# Fitting a minibinder to a Turicimonas DUF1857 protein

The binder covers a patch of loops and an adjoining helix on a DUF1857 domain-containing protein from Turicimonas. This surface mixes aromatic and aliphatic side chains with charged ones. The starting design, a 64-residue minibinder, meets it mainly through its second helix.

Target sequence: MQKVHEHIIRMSSKTPDLAGKVTRDDLWMGLMFFVTHPENFISVLEDAEIDENLHPDGTTTLNRKLNFGPYTVQDVVETIPQELIKFNIDETEAIPQSRFEVQIEEPEAGVFFLRFTYFENTEHEQVKDAEQYKQLRIQAWEQKDKDVANKLLEMIAQGKFIPTKQ

Starting binder sequence: MKKIKDLSKEEQQELFRLLSKIWKKHGRYPIVFYFLAAYKFSKGELKTVEEIISYIEELAKEID

This is the structural model for those sequences.
């Protein structure tokens, strides 16, 4: 499985006085809400079925079945709290086996980015000799990631992830 | 915000027939054409199934 694309999005308010209001806790709680309620973030997603599994070491995985209308996607989500989320996407006729990763980066104190990284099995019939489709896939991935990031910032600004009784 | 499931069943079938035709011609990656069109539809940039179909046909033509 090879890395085929990555990009970053700065997670900051457009209002300078609020620039320091985004915290790692806000981002993490927001990302977990994205994982568990993806239909609130992805406009083309019609519904999702999610099964959470707790492991003996205290880690969790989520098995998701995502309905996009004519296509269904199944993945297994793994988390490293406060740092990284891995989406391990199952192969179908239409979709290669792939992995999608979201990482929280803090290059300066209080300045956060989300890094979105895409991996695919490049030997799959759907990606083999499919260079003309690659730019369209990247466009679709970046549009989805921008929508997710914008929704997260909107919810954070509304105080949706203030950690009091979450 | 509009979703493809909000189209009539007949409209959805017409769209899915196009996706199947593209799939046969170009292999198994018409999903990206669908997602791009569905995003534009959800934002109101495409308003009818005819516009969705025309957009997908343009994408398929550019790849040929």

All structures and binding effects here are model predictions, so experiments might tell a different story. Each mutant is built on the best design so far and compared with it.

## Around the target's Pro70 and Tyr71

Does the F16Y mutant show enhanced affinity over the starting design? No, its predicted affinity is comparable. Phe16, in the binder's first helix, rests against the target's Pro70, and tyrosine does the same. The ring appears to supply the contact, with little to gain from a hydroxyl, and Phe16 stays.

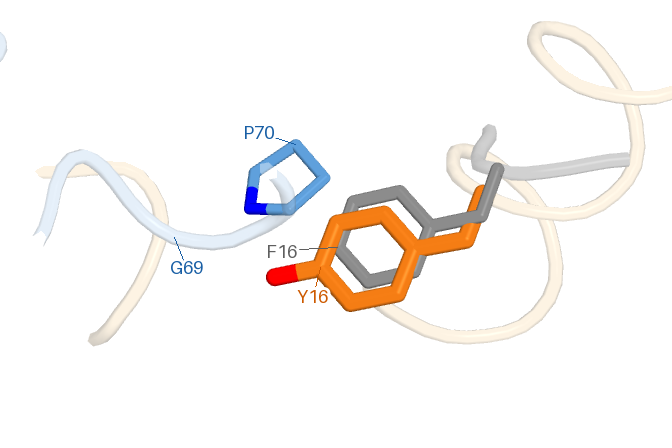
F16Y beside target Gly69 and Pro70, with the old side chain in gray, the new one in orange and target residues in blue. Dashes in these pictures mark polar contacts in a single prediction; the discussion ignores those that don't recur across predictions.

Does the Y34D and I63H mutant weaken or strengthen the association? It is predicted to weaken it greatly. In the binder's second helix, Tyr34 lies against target Pro70 and Tyr71 and hydrogen-bonds to the backbone of Phe68. In its third, Ile63 meets target Gln132, Tyr133 and Leu136. The mutant cannot be placed reliably, and either of the more polar replacements could be responsible.

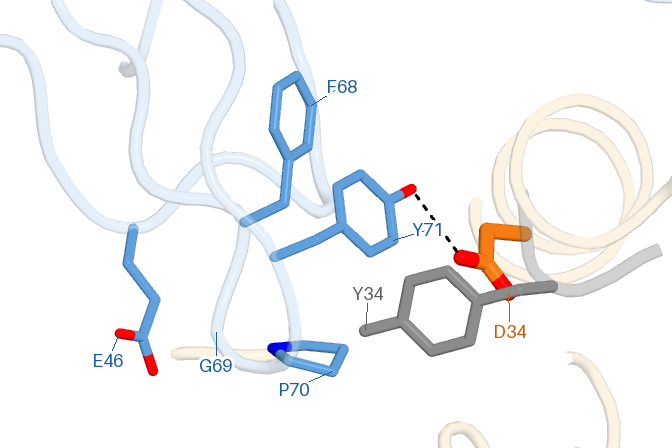
Y34D with target Glu46, Phe68, Pro70 and Tyr71.

Does pairing H26Y with Y34N hurt binding? Yes, modelled binding suffers. The binder's His26, in the first helix, has no stable contact with the target, so suspicion falls on losing Tyr34, whose ring and reach asparagine lacks. That remains an inference, since two residues change and the mutant's placement is uncertain.

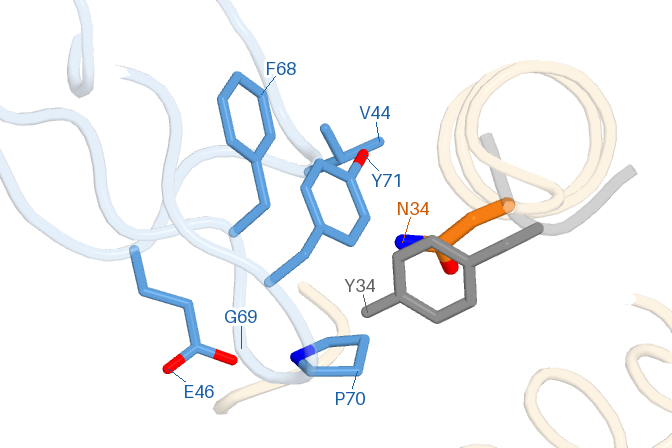
Y34N with target Val44, Phe68, Pro70 and Tyr71.

Does the L19P mutant retain less affinity than the best design so far? Yes, it is expected to retain less. The binder's Leu19 only grazes target Pro70 and Tyr71, and proline grazes Pro70 alone. Proline cannot donate a backbone hydrogen bond, so it may distort the first helix, which would fit the contacts that shift elsewhere.

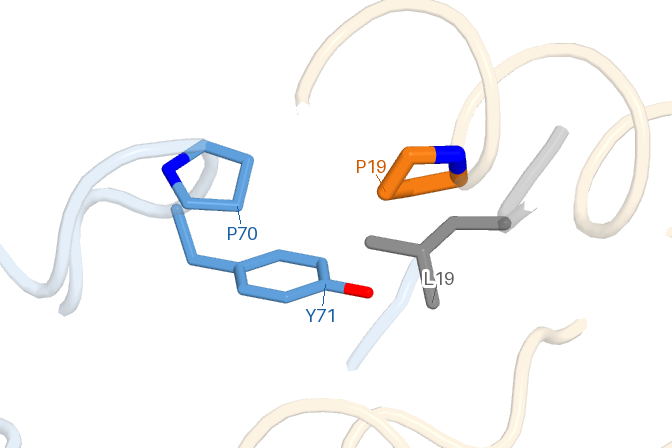
L19P beside target Pro70 and Tyr71.

Does the Y34R mutant outperform the best design so far? No, it is predicted to underperform by a wide margin, and no dependable bound arrangement emerges. Here the binder's position 34 changes alone. Arginine has length and hydrogen-bond donors, but these apparently cannot stand in for an aromatic ring tipped with a hydroxyl. The starting design remains in place.

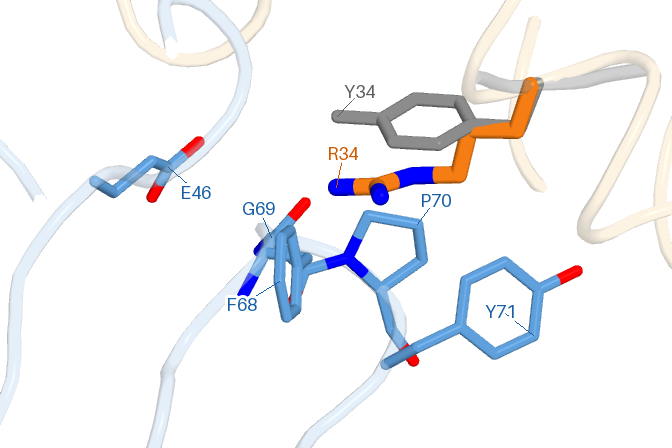
Y34R laid onto the earlier design's pose, near target Phe68, Pro70 and Tyr71.

## Beside the target's Val44

Does the Y39A mutant show enhanced affinity? No, computed affinity is comparable. Tyr39, in the binder's second helix, leans on target Val44, Gln143 and Lys144, whereas alanine only brushes Ser43, Val44 and Gln143. The contacts do not explain why losing so much packing costs nothing evident. With no gain, Tyr39 is kept.

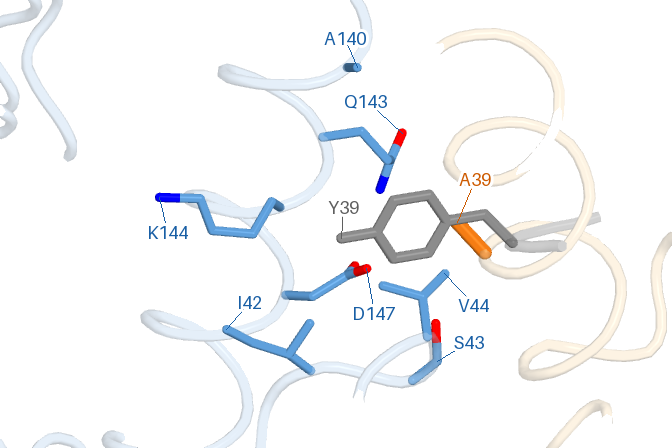
Y39A among target Ser43, Val44, Gln143 and Lys144.

Does A38Y weaken or strengthen the association? It weakens the modelled association. Ala38, also in the binder's second helix, sits against target Val44. Tyrosine keeps that contact and hydrogen-bonds to target Glu46, but binder Lys43 loses its salt bridge to target Asp147, and binder Leu36 leaves target Gln139. The bulky ring may nudge the helix out of position, costing more than the new bond repays.

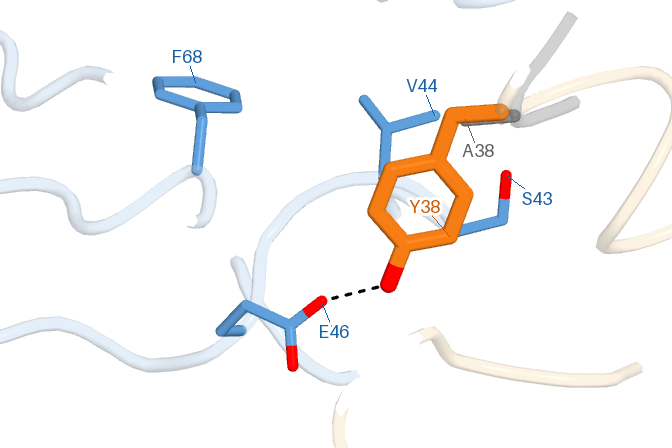
A38Y with target Ser43, Val44, Glu46 and Phe68.

## Between the target's Tyr71 and Ile95

Does I31A hurt binding? No, predicted binding is essentially unchanged. Ile31, early in the binder's second helix, touches target Tyr71 and Ile95. Alanine gives up Ile95 but still meets Tyr71 and hydrogen-bonds to it through its own backbone, which may offset the loss. The mutation is not carried forward.

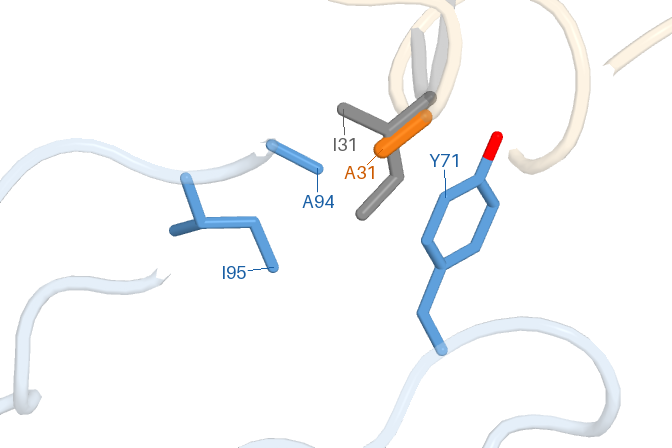
I31A with target Tyr71, Ala94 and Ile95.

Does the I31F mutant retain less affinity than the best design so far? No, it is predicted to hold more. Phenylalanine keeps the contacts with target Tyr71 and Ile95, reaches Phe68, Val73 and Ala94 as well, and forms a backbone-to-backbone hydrogen bond with Ala94. It seems to fill a hydrophobic pocket that isoleucine and alanine both leave partly empty. I31F is carried forward.

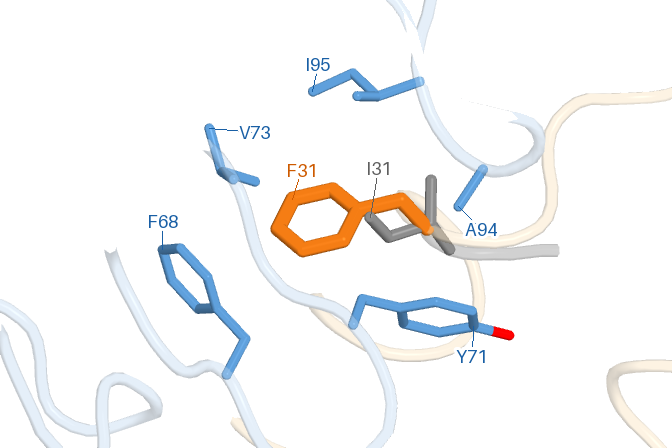
I31F among target Phe68, Tyr71, Val73, Ala94 and Ile95.

## The target's acidic edge at Glu46

Does the K5R mutant outperform the design carrying I31F? No, they are expected to perform alike. Lys5, in the binder's opening loop, rests on target Glu46, and arginine adds salt bridges to Glu46 and Asp47. Charge pairs at an interface's edge compete with water, which may explain why these bring no clear benefit. Lys5 stays.

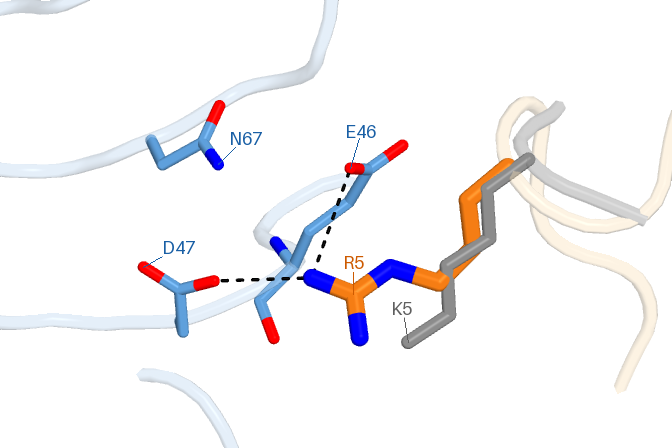
K5R near target Glu46, Asp47 and Asn67.

## The surface around the target's Phe68

Does the L19Y and F35Q mutant show enhanced affinity? No, computed affinity is diminished. The binder's Tyr19 gains a hydrogen bond to target Tyr71. However, Phe35 in the second helix contacts target Ile42, Val44, Phe68, Ala140 and Lys144, and glutamine keeps only Val44. Binder Tyr34 also loses its bond to target Phe68. A polar amide may suit this largely nonpolar spot poorly, though neither mutation is tested alone.

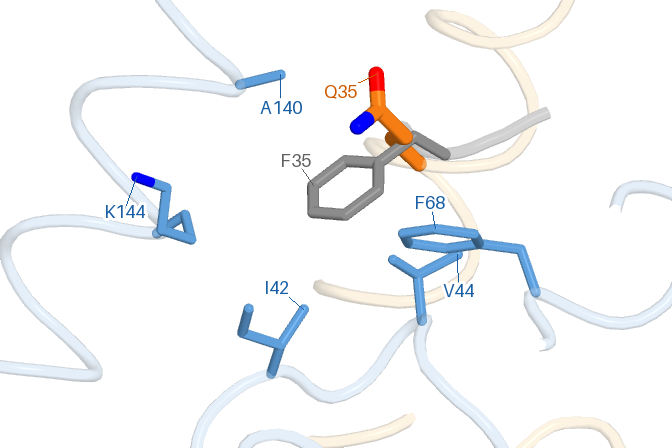
F35Q among target Ile42, Val44, Phe68, Ala140 and Lys144.

Do L19V and F31L together weaken or strengthen the association? They are predicted to weaken it. The binder's position 19 trades target Tyr71 for Pro70, while its Leu31 reaches only target Tyr71 and Ile95, as isoleucine does. Binder Tyr34 again loses its hydrogen bond. An underfilled pocket at position 31 is a plausible cause, although L19V may contribute.

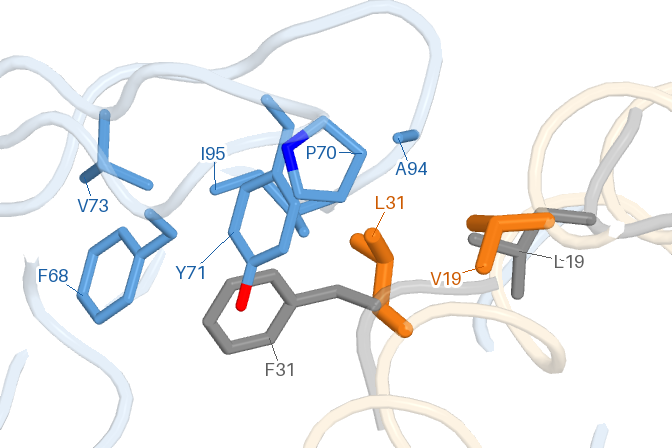
F31L and L19V with target Phe68, Pro70, Tyr71, Val73 and Ile95.

Does combining W23K with F35V hurt binding? No, it helps predicted binding greatly. In the binder's first helix, Trp23 hardly reaches target Glu93, whereas lysine forms a salt bridge with it. Binder Val35 makes only light contact with target Val44 and Ala140, but binder Arg28 gains hydrogen bonds to the backbone of target Thr92 and Glu93. The new charge pair may help, and a smaller nonpolar side chain may let the helix settle more comfortably. Both mutations are carried forward.

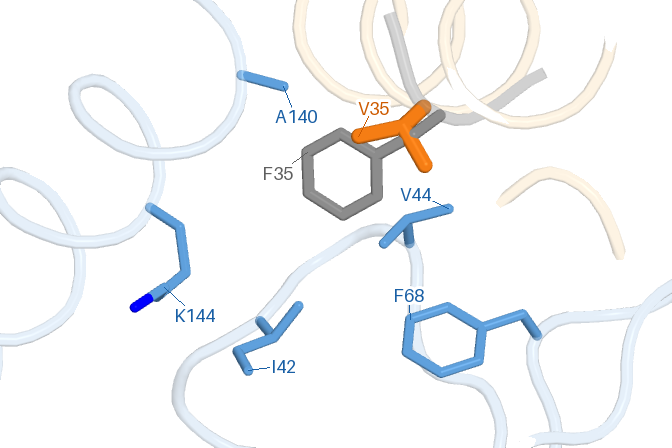
F35V with target Ile42, Val44, Phe68 and Ala140.

Does the V35F and D64V mutant retain less affinity than this new best design? Yes, it is computed to retain less. The binder's Phe35 recovers its broad contacts, yet its Arg28 loses the backbone bonds just gained. The binder's terminal Asp64 merely skims target Lys128, and valine there has no lasting contact. This suggests that valine is preferable at position 35 despite touching less, though D64V could share the blame.

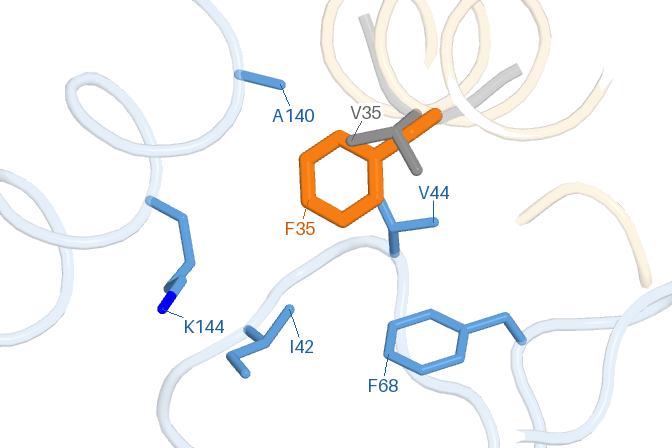
V35F with target Ile42, Val44, Phe68, Ala140 and Lys144.

## The target's Glu93 loop and Gln143 helix

Does the R28H and Y39I mutant outperform the best design so far? No, it underperforms in the predictions. Arg28, in the binder's second helix, forms a salt bridge with target Glu91 and runs along the loop from Thr92 to Pro96. The shorter, mostly neutral histidine meets only target Gln126. Binder Ile39 keeps target Gln143 but loses Lys144. Since alanine is tolerated at position 39 in the starting design, R28H seems the likelier cause.

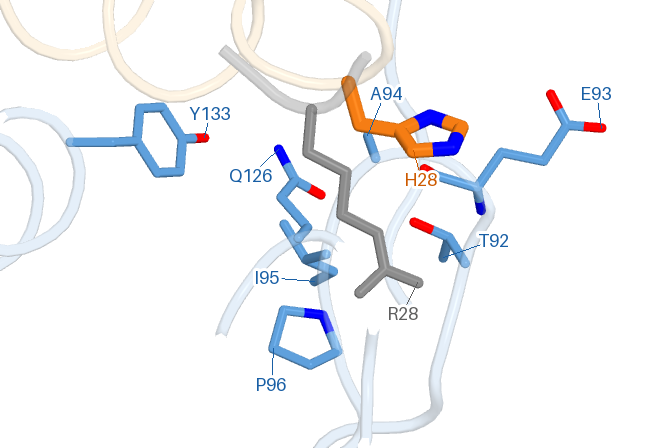
R28H with target Thr92, Glu93, Pro96 and Gln126.

Does the Y39F and E62M mutant show enhanced affinity over the best design so far? Yes, predicted affinity is enhanced. Without the hydroxyl, the binder's Phe39 adds target Ile42, Val44 and Ala140 to its contacts with Gln143 and Lys144, perhaps settling further into this nonpolar patch. In the binder's third helix, Met62 is as marginal a partner for target Gln132 as glutamate, although binder Leu59 now meets target Leu136. The contacts point toward Y39F without isolating it, and both mutations are kept.

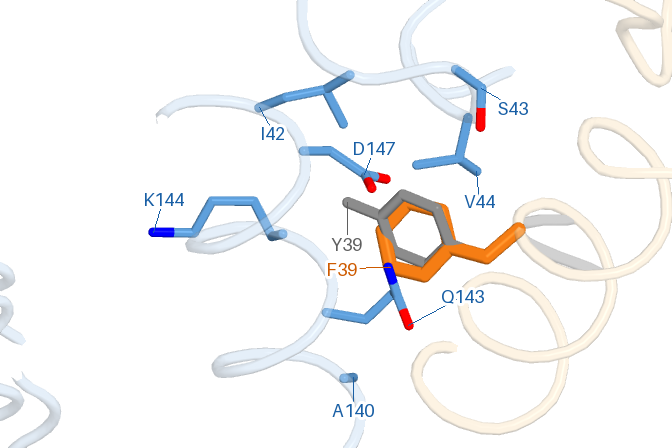
Y39F among target Ile42, Val44, Ala140, Gln143 and Lys144.

## The whole interface

The best design overall carries W23K, I31F, F35V, Y39F and E62M. It is predicted to bind far better than the starting design, and its interface is modelled with confidence.

Final binder sequence: MKKIKDLSKEEQQELFRLLSKIKKKHGRYPFVFYVLAAFKFSKGELKTVEEIISYIEELAKMID

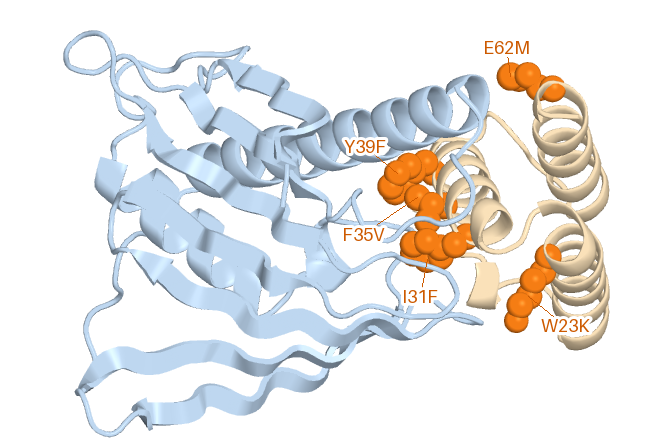
The final complex, with the target in pale blue, the binder in pale orange and side chains that differ from the start as orange spheres.

The predictions favor a binder whose second helix presents well-placed aromatic rings. The clearest cases are Phe31, in the pocket between target Phe68, Tyr71 and Ile95, and Tyr34, which combines packing with a hydrogen bond to the target's backbone. Paired mutations also support phenylalanine at position 39 and a small nonpolar valine at 35. Binder Val32 and Leu36 cover the helix around target Leu136, though neither is varied.

Around this core, the favored design pairs positive side chains with the target's acids: binder Lys23 with target Glu93, binder Arg28 with target Asp129, and binder Lys43 with target Asp147. Extra salt bridges from position 5 make no evident difference.

The predictions disfavor charged or small polar replacements for the binder's Tyr34, proline at 19 and a bulky ring at 38. Less certainly, they disfavor glutamine or phenylalanine at 35, leucine in place of Phe31 and histidine at 28. They favor filling the pocket at position 31 while keeping positions 35 and 38 small.